# Tuning a minibinder against an AsnC family transcriptional regulator

The surface covered by the binder comprised a largely hydrophobic sheet, its exposed edge strand and a neighbouring helix, bordered by charged residues. It belonged to an AsnC family transcriptional regulator from Gammaproteobacteria.

Target sequence: MSGVSAVVLIKAETGLVNELAQQLARLPGVTEVFSVAGRYDLVALVRVRENEDLAEVISHQIRKLEGVIGTETLIAFRVYTKEQLAAVVDVD

Starting design, a 63-residue minibinder: SLDELAERAVVLGVEKFRKESPDSIDPVEVFVSEEPGPYFNTFAIIINTKDGKYAYVEEVPLN

Folding the sequences together gives this model.
């Protein structure tokens, strides 16, 4: 996950989630799009150059897409390696 | 603490992944991103495997 600048959570209008996912995948800087369950419908991974403030710009472009009801942008990151996961998940 | 909330989110995300992936695909790496809130923190959990990536969104209460 190195190189990810932001994770964008997206709430979409019912019936537009799949089309919105395809449109998101075509945006510059959006490297991956996932369907999720719960309060949000989609998760987009955004990667920009280190000296660019494009994460905010890309989030604004995402908000313009038809069917986007709301977004939340997450910037703080942690990475768990396989060894660290064993200590957290498999302790029980 | 914040580390405890993130670990709880990882556990929840990995549990859902394992339930949805009956072929015993093991996570290689998990990326966790968070947004603090007044009643719960929202987490995006990205599970990287040899076959692809999977995403989960979890809301973990602060208490």
């Amino acid at each position: 996950m190195s190189g990810v600048s932001a994770v964008v959570l997206i709430k979409a209008e019912t019936g537009l989630v799949n089309e919105l996912a395809q449109q998101l995948a075509r945006l510059p800087g959006v490297t991956e799009v996932f369907s999720v369950a719960g309060r949000y419908d989609l998760v987009a991974l955004v990667r920009v150059r280190e000296n660019e403030d494009l994460a905010e710009v890309i989030s604004h472009q995402i908000r313009k897409l038809e069917g986007v009801i709301g977004t939340e942008t997450l910037i703080a990151f942690r990475v768990y390696t396989k060894e660290q996961l064993a200590a957290v998940v498999d302790v029980d | 603490s914040l580390d405890e909330l993130a670990e709880r989110a990882v556990v929840l995300g990995v549990e859902k992944f394992r339930k949805e992936s009956p072929d015993s695909i093991d996570p290689v790496e998990v990326f966790v991103s968070e947004e603090p809130g007044p009643y719960f923190n929202t987490f995006a959990i990205i599970i990287n495997t040899k076959d692809g990536k999977y995403a989960y969104v979890e809301e973990v209460p602060l208490n």

All structures were predicted, and every binding outcome was computed from them rather than measured. Each step made one or more swaps in the binder serving as the current lead.

## Step 1. Asp3 and Glu34

Changing aspartate 3 to glutamate and glutamate 34 to asparagine was predicted to favor complex formation. Position 3, in the binder's helix, kept its salt bridge with target Arg78. Loop residue 34 exchanged its own bridge to Arg78 and a backbone hydrogen bond to target Ala76 for packing against target Ile75. Neither swap could be credited alone, and both were carried forward.

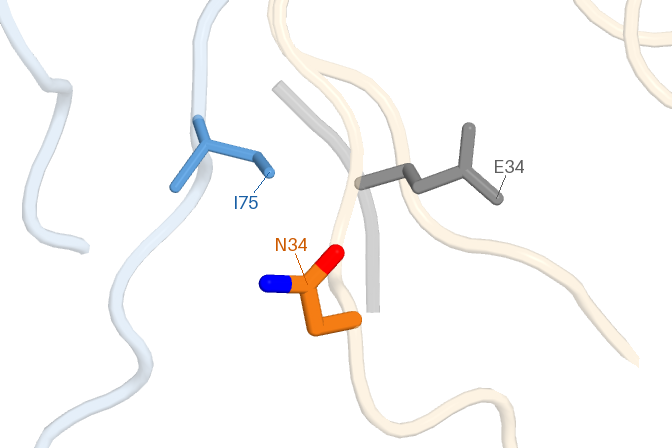
Glutamate 34 to asparagine beside target Ile75, with the old binder overlaid on the new pose (old side chain gray, new orange, target blue). Dashes in these pictures mark polar contacts in a single prediction; some don't hold up in repeat predictions, and the text doesn't count them.

## Step 2. Pro27

Swapping proline 27 to methionine gave a stronger predicted binder. Both residues packed against target Val79 from the binder's first strand, while binder Ser24 and Asp26 gained a hydrogen bond and a salt bridge, respectively, to target Lys82. Removing the rigid proline ring may have let this segment settle. The variant became the current lead.

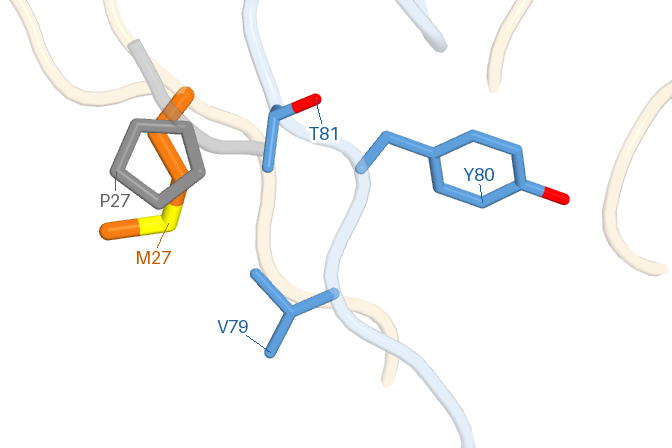
Proline 27 to methionine near target Val79, Tyr80 and Thr81.

## Step 3. Val28

Changing valine 28 to threonine greatly hindered modelled binding and was rejected. In the first strand, valine had packed against target Leu85 and made a backbone hydrogen bond with target Tyr80. Threonine only grazed target Thr81 and Lys82. The two side chains are similar in shape, so the hydroxyl was probably ill suited to this hydrophobic spot.

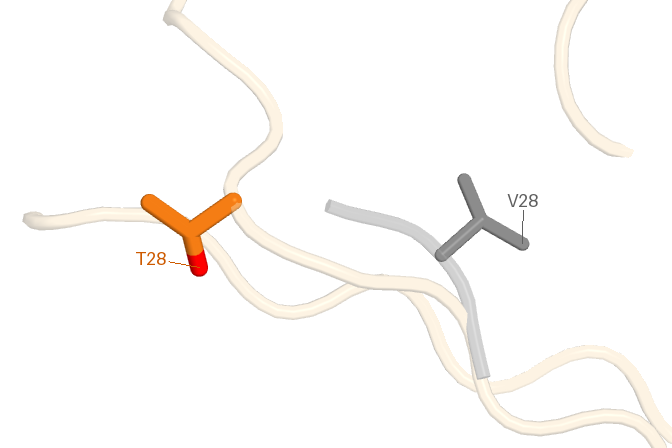
Valine 28 to threonine, with the old binder overlaid on the new pose and no target residue close enough to draw.

## Step 4. Lys53

With lysine 53 changed to leucine, predicted affinity roughly matched the current lead, which stood. Both side chains packed from the third strand against target Glu32 and Phe34. Removing a positive charge near target Arg47 brought no evident benefit.

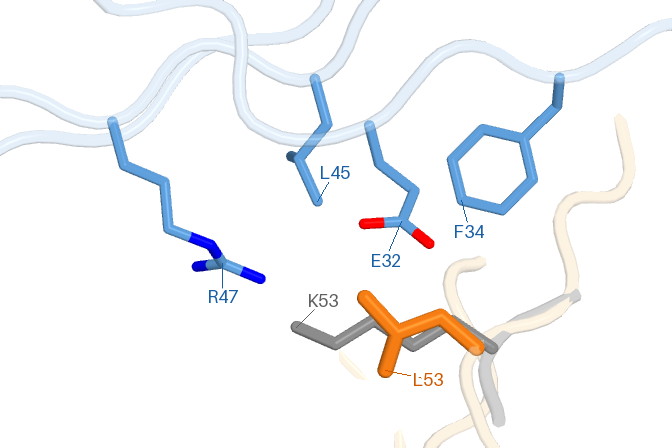
Lysine 53 to leucine among target Glu32, Phe34, Leu45 and Arg47.

## Step 5. Asn34

Reverting asparagine 34 to glutamate left the computed grip about the same, and asparagine stayed. In the current lead, this loop residue merely brushed target Thr73 and Ile75, whereas glutamate packed against Ile75. The position apparently mattered little in this background.

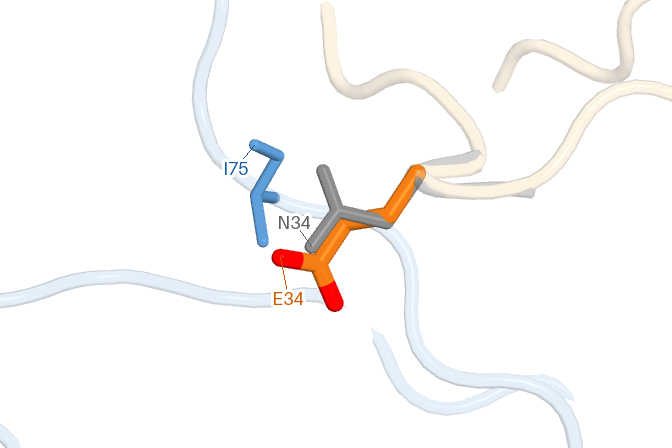
Asparagine 34 to glutamate beside target Ile75.

## Step 6. Glu7

The binder carrying glutamate 7 to lysine was predicted to match the current lead and was not kept. Either helix residue packed against target Val88, suggesting that the contact relied on the side chain's hydrocarbon stem rather than its charge.

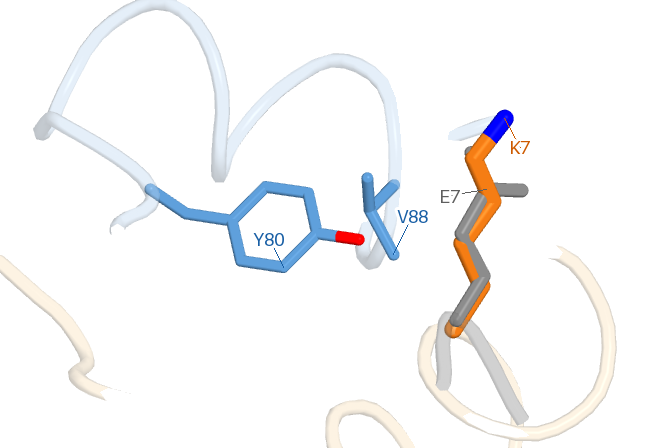
Glutamate 7 to lysine near target Tyr80 and Val88.

## Step 7. Ala44

Changing alanine 44 to methionine was predicted to strongly disfavor complex formation, so alanine remained. From the second strand, it had packed against target Val7, and methionine also reached target Val43. Farther away, the binder gained hydrogen bonds to the target's tail but lost salt bridges to target Lys82 and Asp90 and some packing against target Leu85. The extra bulk probably disturbed the overall fit.

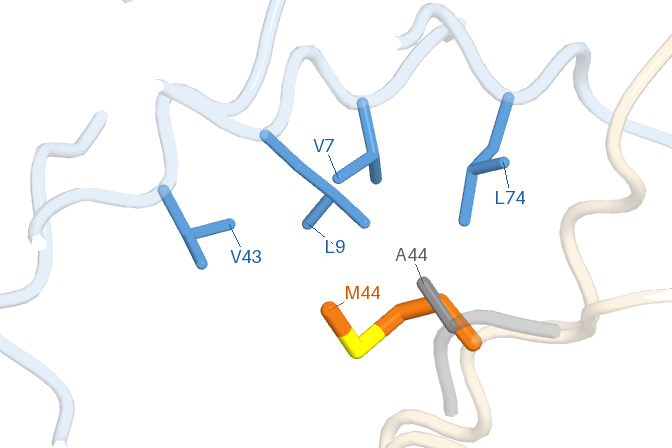
Alanine 44 to methionine among target Val7, Leu9, Val43 and Leu74.

## Step 8. Arg18 and Ile25

Swapping arginine 18 to lysine and isoleucine 25 to valine gave an about equally good predicted binder, and neither swap was kept. In the helix, lysine preserved the salt bridge with target Asp90, adding packing and a hydrogen bond to its backbone. Loop residue 25 left target Leu85 to pack and pair backbones with target Val91, while binder Ser24 switched from target Lys82 to Asp92. The new contacts seemingly just replaced the old.

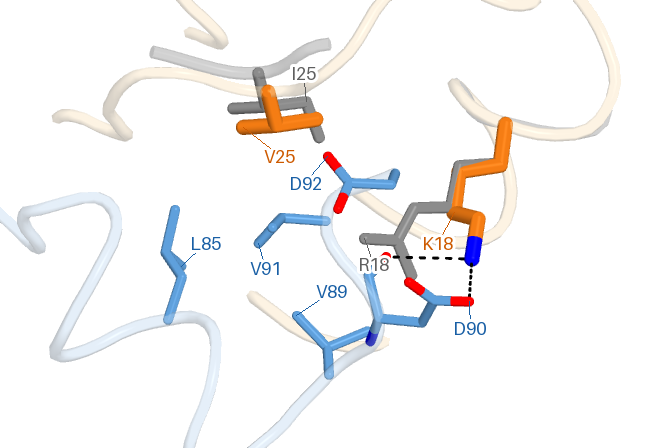
Arginine 18 to lysine and isoleucine 25 to valine near target Leu85, Asp90 and Val91.

## Step 9. Ser24 and Glu29

Changing serine 24 to valine and glutamate 29 to leucine severely hindered predicted binding, and the pair was discarded. Ser24 had hydrogen-bonded from its loop to target Lys82, and Glu29 in the first strand had formed a salt bridge with target Arg47. Neither hydrophobic replacement could supply those interactions. The variant could not be placed reliably on the target, and the two effects could not be separated here.

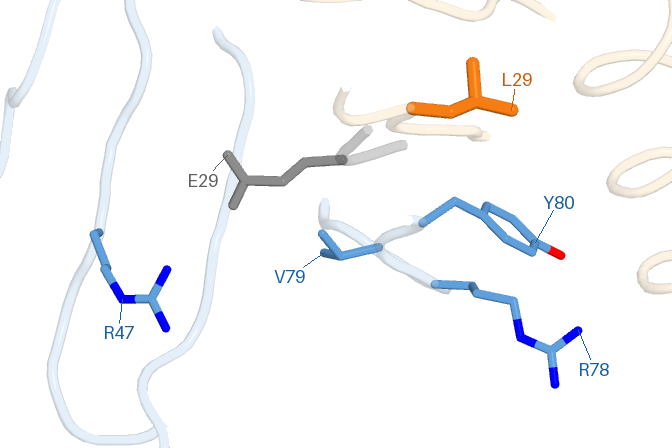
Glutamate 29 to leucine near target Arg47, Arg78, Val79 and Tyr80.

## Step 10. Val10

With valine 10 changed to methionine, computed affinity stayed level with the current lead, so valine was retained. Valine packed from the helix against target Tyr80, and methionine additionally reached target Leu85, Val88 and Val89. The site evidently had room, but wider contact brought no clear gain.

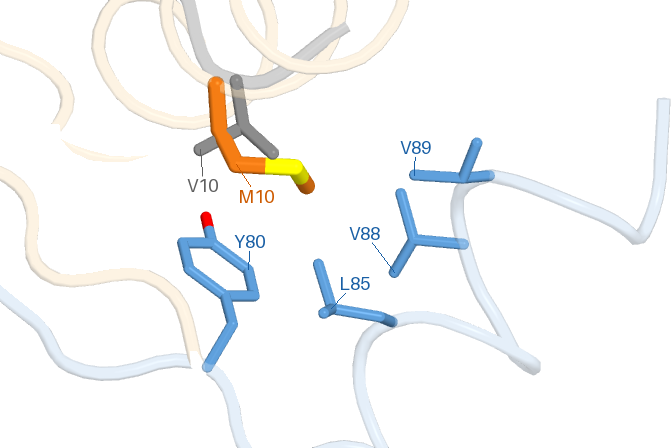
Valine 10 to methionine among target Tyr80, Leu85, Val88 and Val89.

## Step 11. Asp26 and Phe31

Introducing aspartate 26 to tyrosine and phenylalanine 31 to tyrosine left the modelled grip essentially unchanged, and the current lead stood. Both sites lay in the first strand. Position 26 lost its salt bridge with target Lys82 but kept their backbone hydrogen bond. Tyr31 still packed against target Val7, Leu74, Ile75 and Ala76, though no longer Ser5, Ala6 or Leu45. The binder also lost its salt bridge to target Asp90. Preserved backbone pairing and aromatic packing may have sufficed.

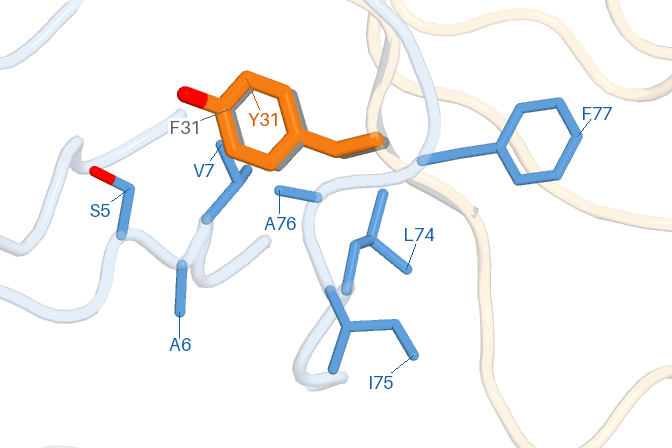
Phenylalanine 31 to tyrosine near target Val7, Leu74, Ile75 and Ala76.

## Step 12. Ala6 and Ala44

The binder carrying alanine 6 to glutamate and alanine 44 to tryptophan fell far below the current lead in predicted binding and was dropped. Ala6 in the helix had packed against target Phe77, and Ala44 against target Val7. No dependable bound arrangement emerged. Crowding at position 44 would agree with step 7, but a charge beside Phe77 might also have contributed.

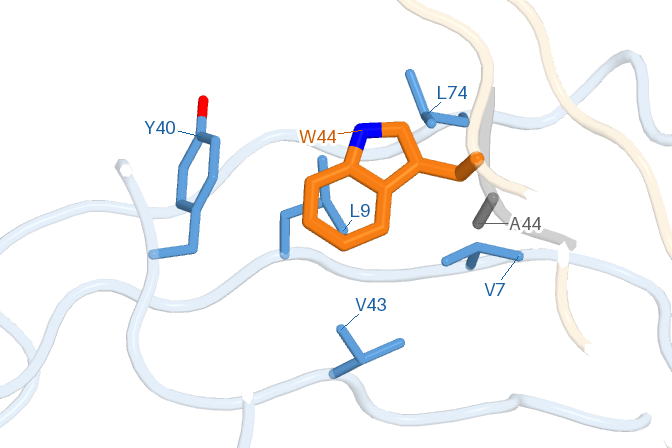
Alanine 44 to tryptophan among target Val7, Leu9, Tyr40, Val43 and Leu74.

## Step 13. Glu29

Changing glutamate 29 to leucine alone was predicted to strongly disfavor complex formation, and glutamate stayed. The binder's placement again became uncertain, so this swap was enough to reproduce the loss in step 9. The likely cause was removal of the acidic partner for target Arg47. The effect of Val24 remained unknown.

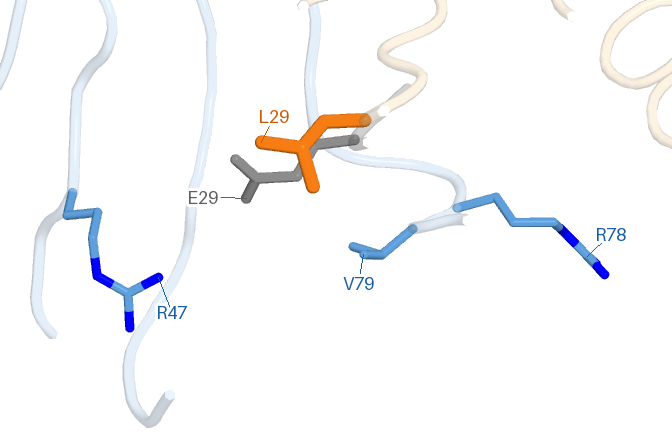
Glutamate 29 to leucine near target Arg47, Arg78 and Val79.

## Step 14. Glu59

Swapping glutamate 59 to aspartate made a stronger predicted binder, which became the current lead. This third-strand position kept its salt bridge with target Arg39, and binder Thr42 gained a hydrogen bond to the same arginine. The shorter acid may have held Arg39 where both partners could reach it.

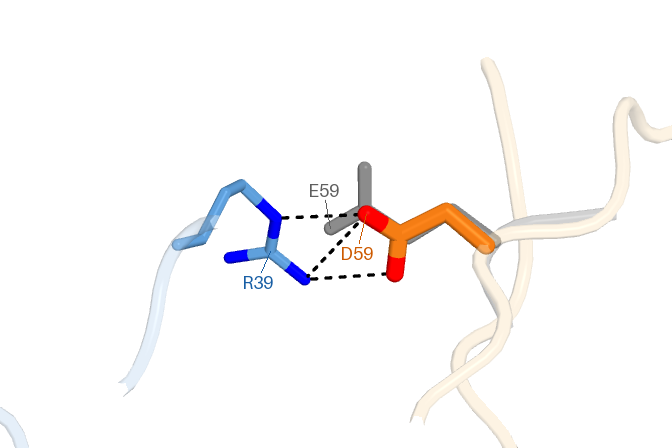
Glutamate 59 to aspartate beside target Arg39.

## Step 15. Phe31 and Phe43

Changing phenylalanine 31 to isoleucine and phenylalanine 43 to histidine greatly hindered computed binding, and both were rejected. Phe31 had nestled among target Val4, Ala6, Val7, Leu74, Ile75 and Ala76, while Phe43 in the second strand only skimmed Leu74. The new complex was too uncertain to interpret. Losing the ring at 31 was a plausible cause, given that tyrosine had been tolerated, but His43 could also have unsettled the binder's fold.

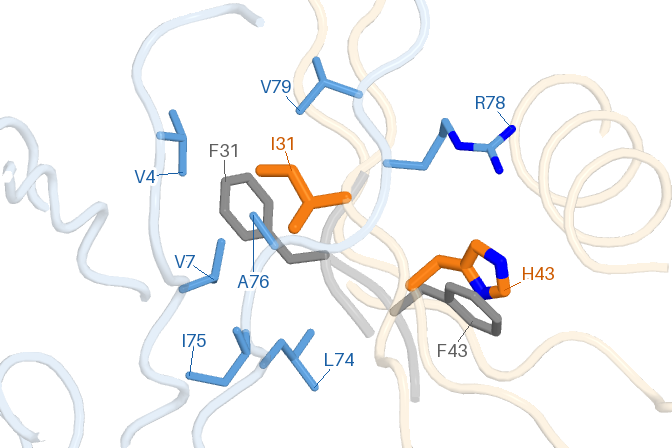
Phenylalanine 31 to isoleucine and phenylalanine 43 to histidine near target Val7, Leu74, Ile75 and Ala76.

## Step 16. Lys53

With lysine 53 changed to leucine in this newer background, predicted affinity again matched the current lead, and lysine stayed. Leucine kept the packing against target Glu32 and Phe34 but gave up a salt bridge with Glu32, while binder Glu29 regained its bridge to target Arg47. As in step 4, the charge at 53 seemed dispensable.

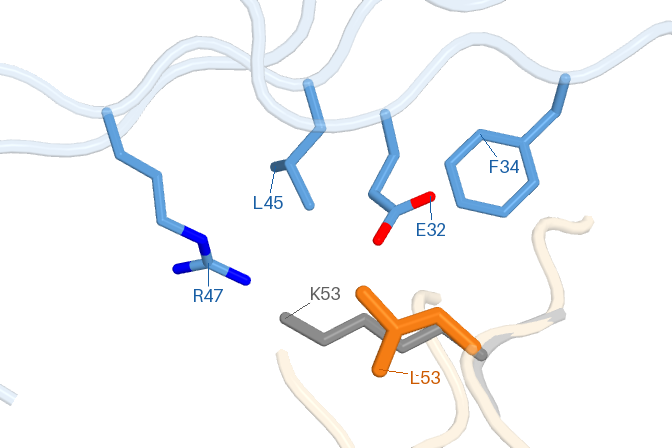
Lysine 53 to leucine beside target Glu32, Phe34, Leu45 and Arg47.

## Step 17. Glu35

Changing glutamate 35 to aspartate left the predicted grip about the same and was not adopted. The loop glutamate had scarcely reached target Glu72, and aspartate made no consistent contact, so there was probably little to lose.

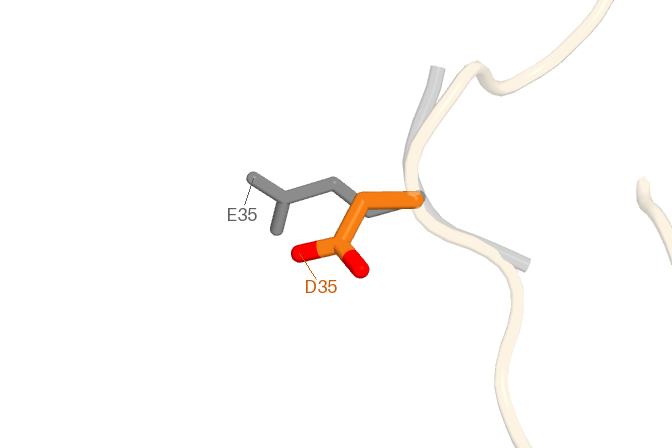
Glutamate 35 to aspartate, with no target residue close enough to draw.

## What the target wants from a binder

The best design came from step 14 and carried Glu3, Met27, Asn34 and Asp59. It had a confidently modelled interface and far better predicted binding than the starting design.

Final design: SLEELAERAVVLGVEKFRKESPDSIDMVEVFVSNEPGPYFNTFAIIINTKDGKYAYVEDVPLN

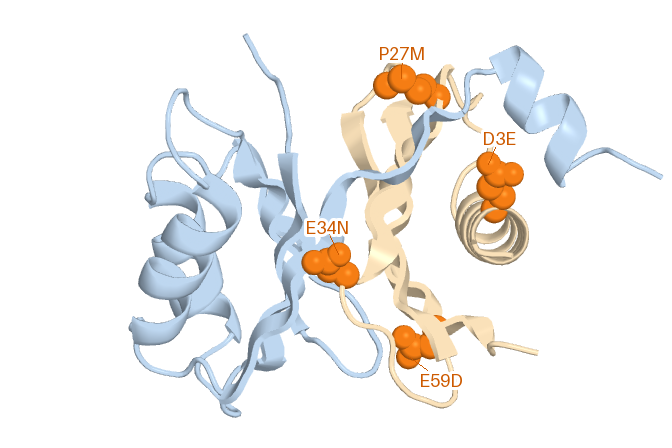
The final complex, with the target pale blue, the binder pale orange and side chains that differ from the start as orange spheres.

The predictions favored a binder strand paired with the target's edge, through backbone hydrogen bonds from binder Val28, Val30 and Val32 to the stretch from target Ile75 to Tyr80. Around it, they favored hydrophobic valine at binder position 28, small alanine at 44 and probably an aromatic ring at 31. Methionine was preferred over proline at 27. Binder Ala55 and Val57 covered target Phe34, Leu9 and Val36, although neither was varied.

Two acidic binder positions stood out: glutamate at 29, near target Arg47, and aspartate at 59, which shared target Arg39 with binder Thr42. Positions 7, 10, 34, 35 and 53 tolerated the alternatives tried. The predictions argued against polar threonine at 28, bulk at 44 and leucine in place of the acid at 29, and they did not reliably reward extra contacts alone.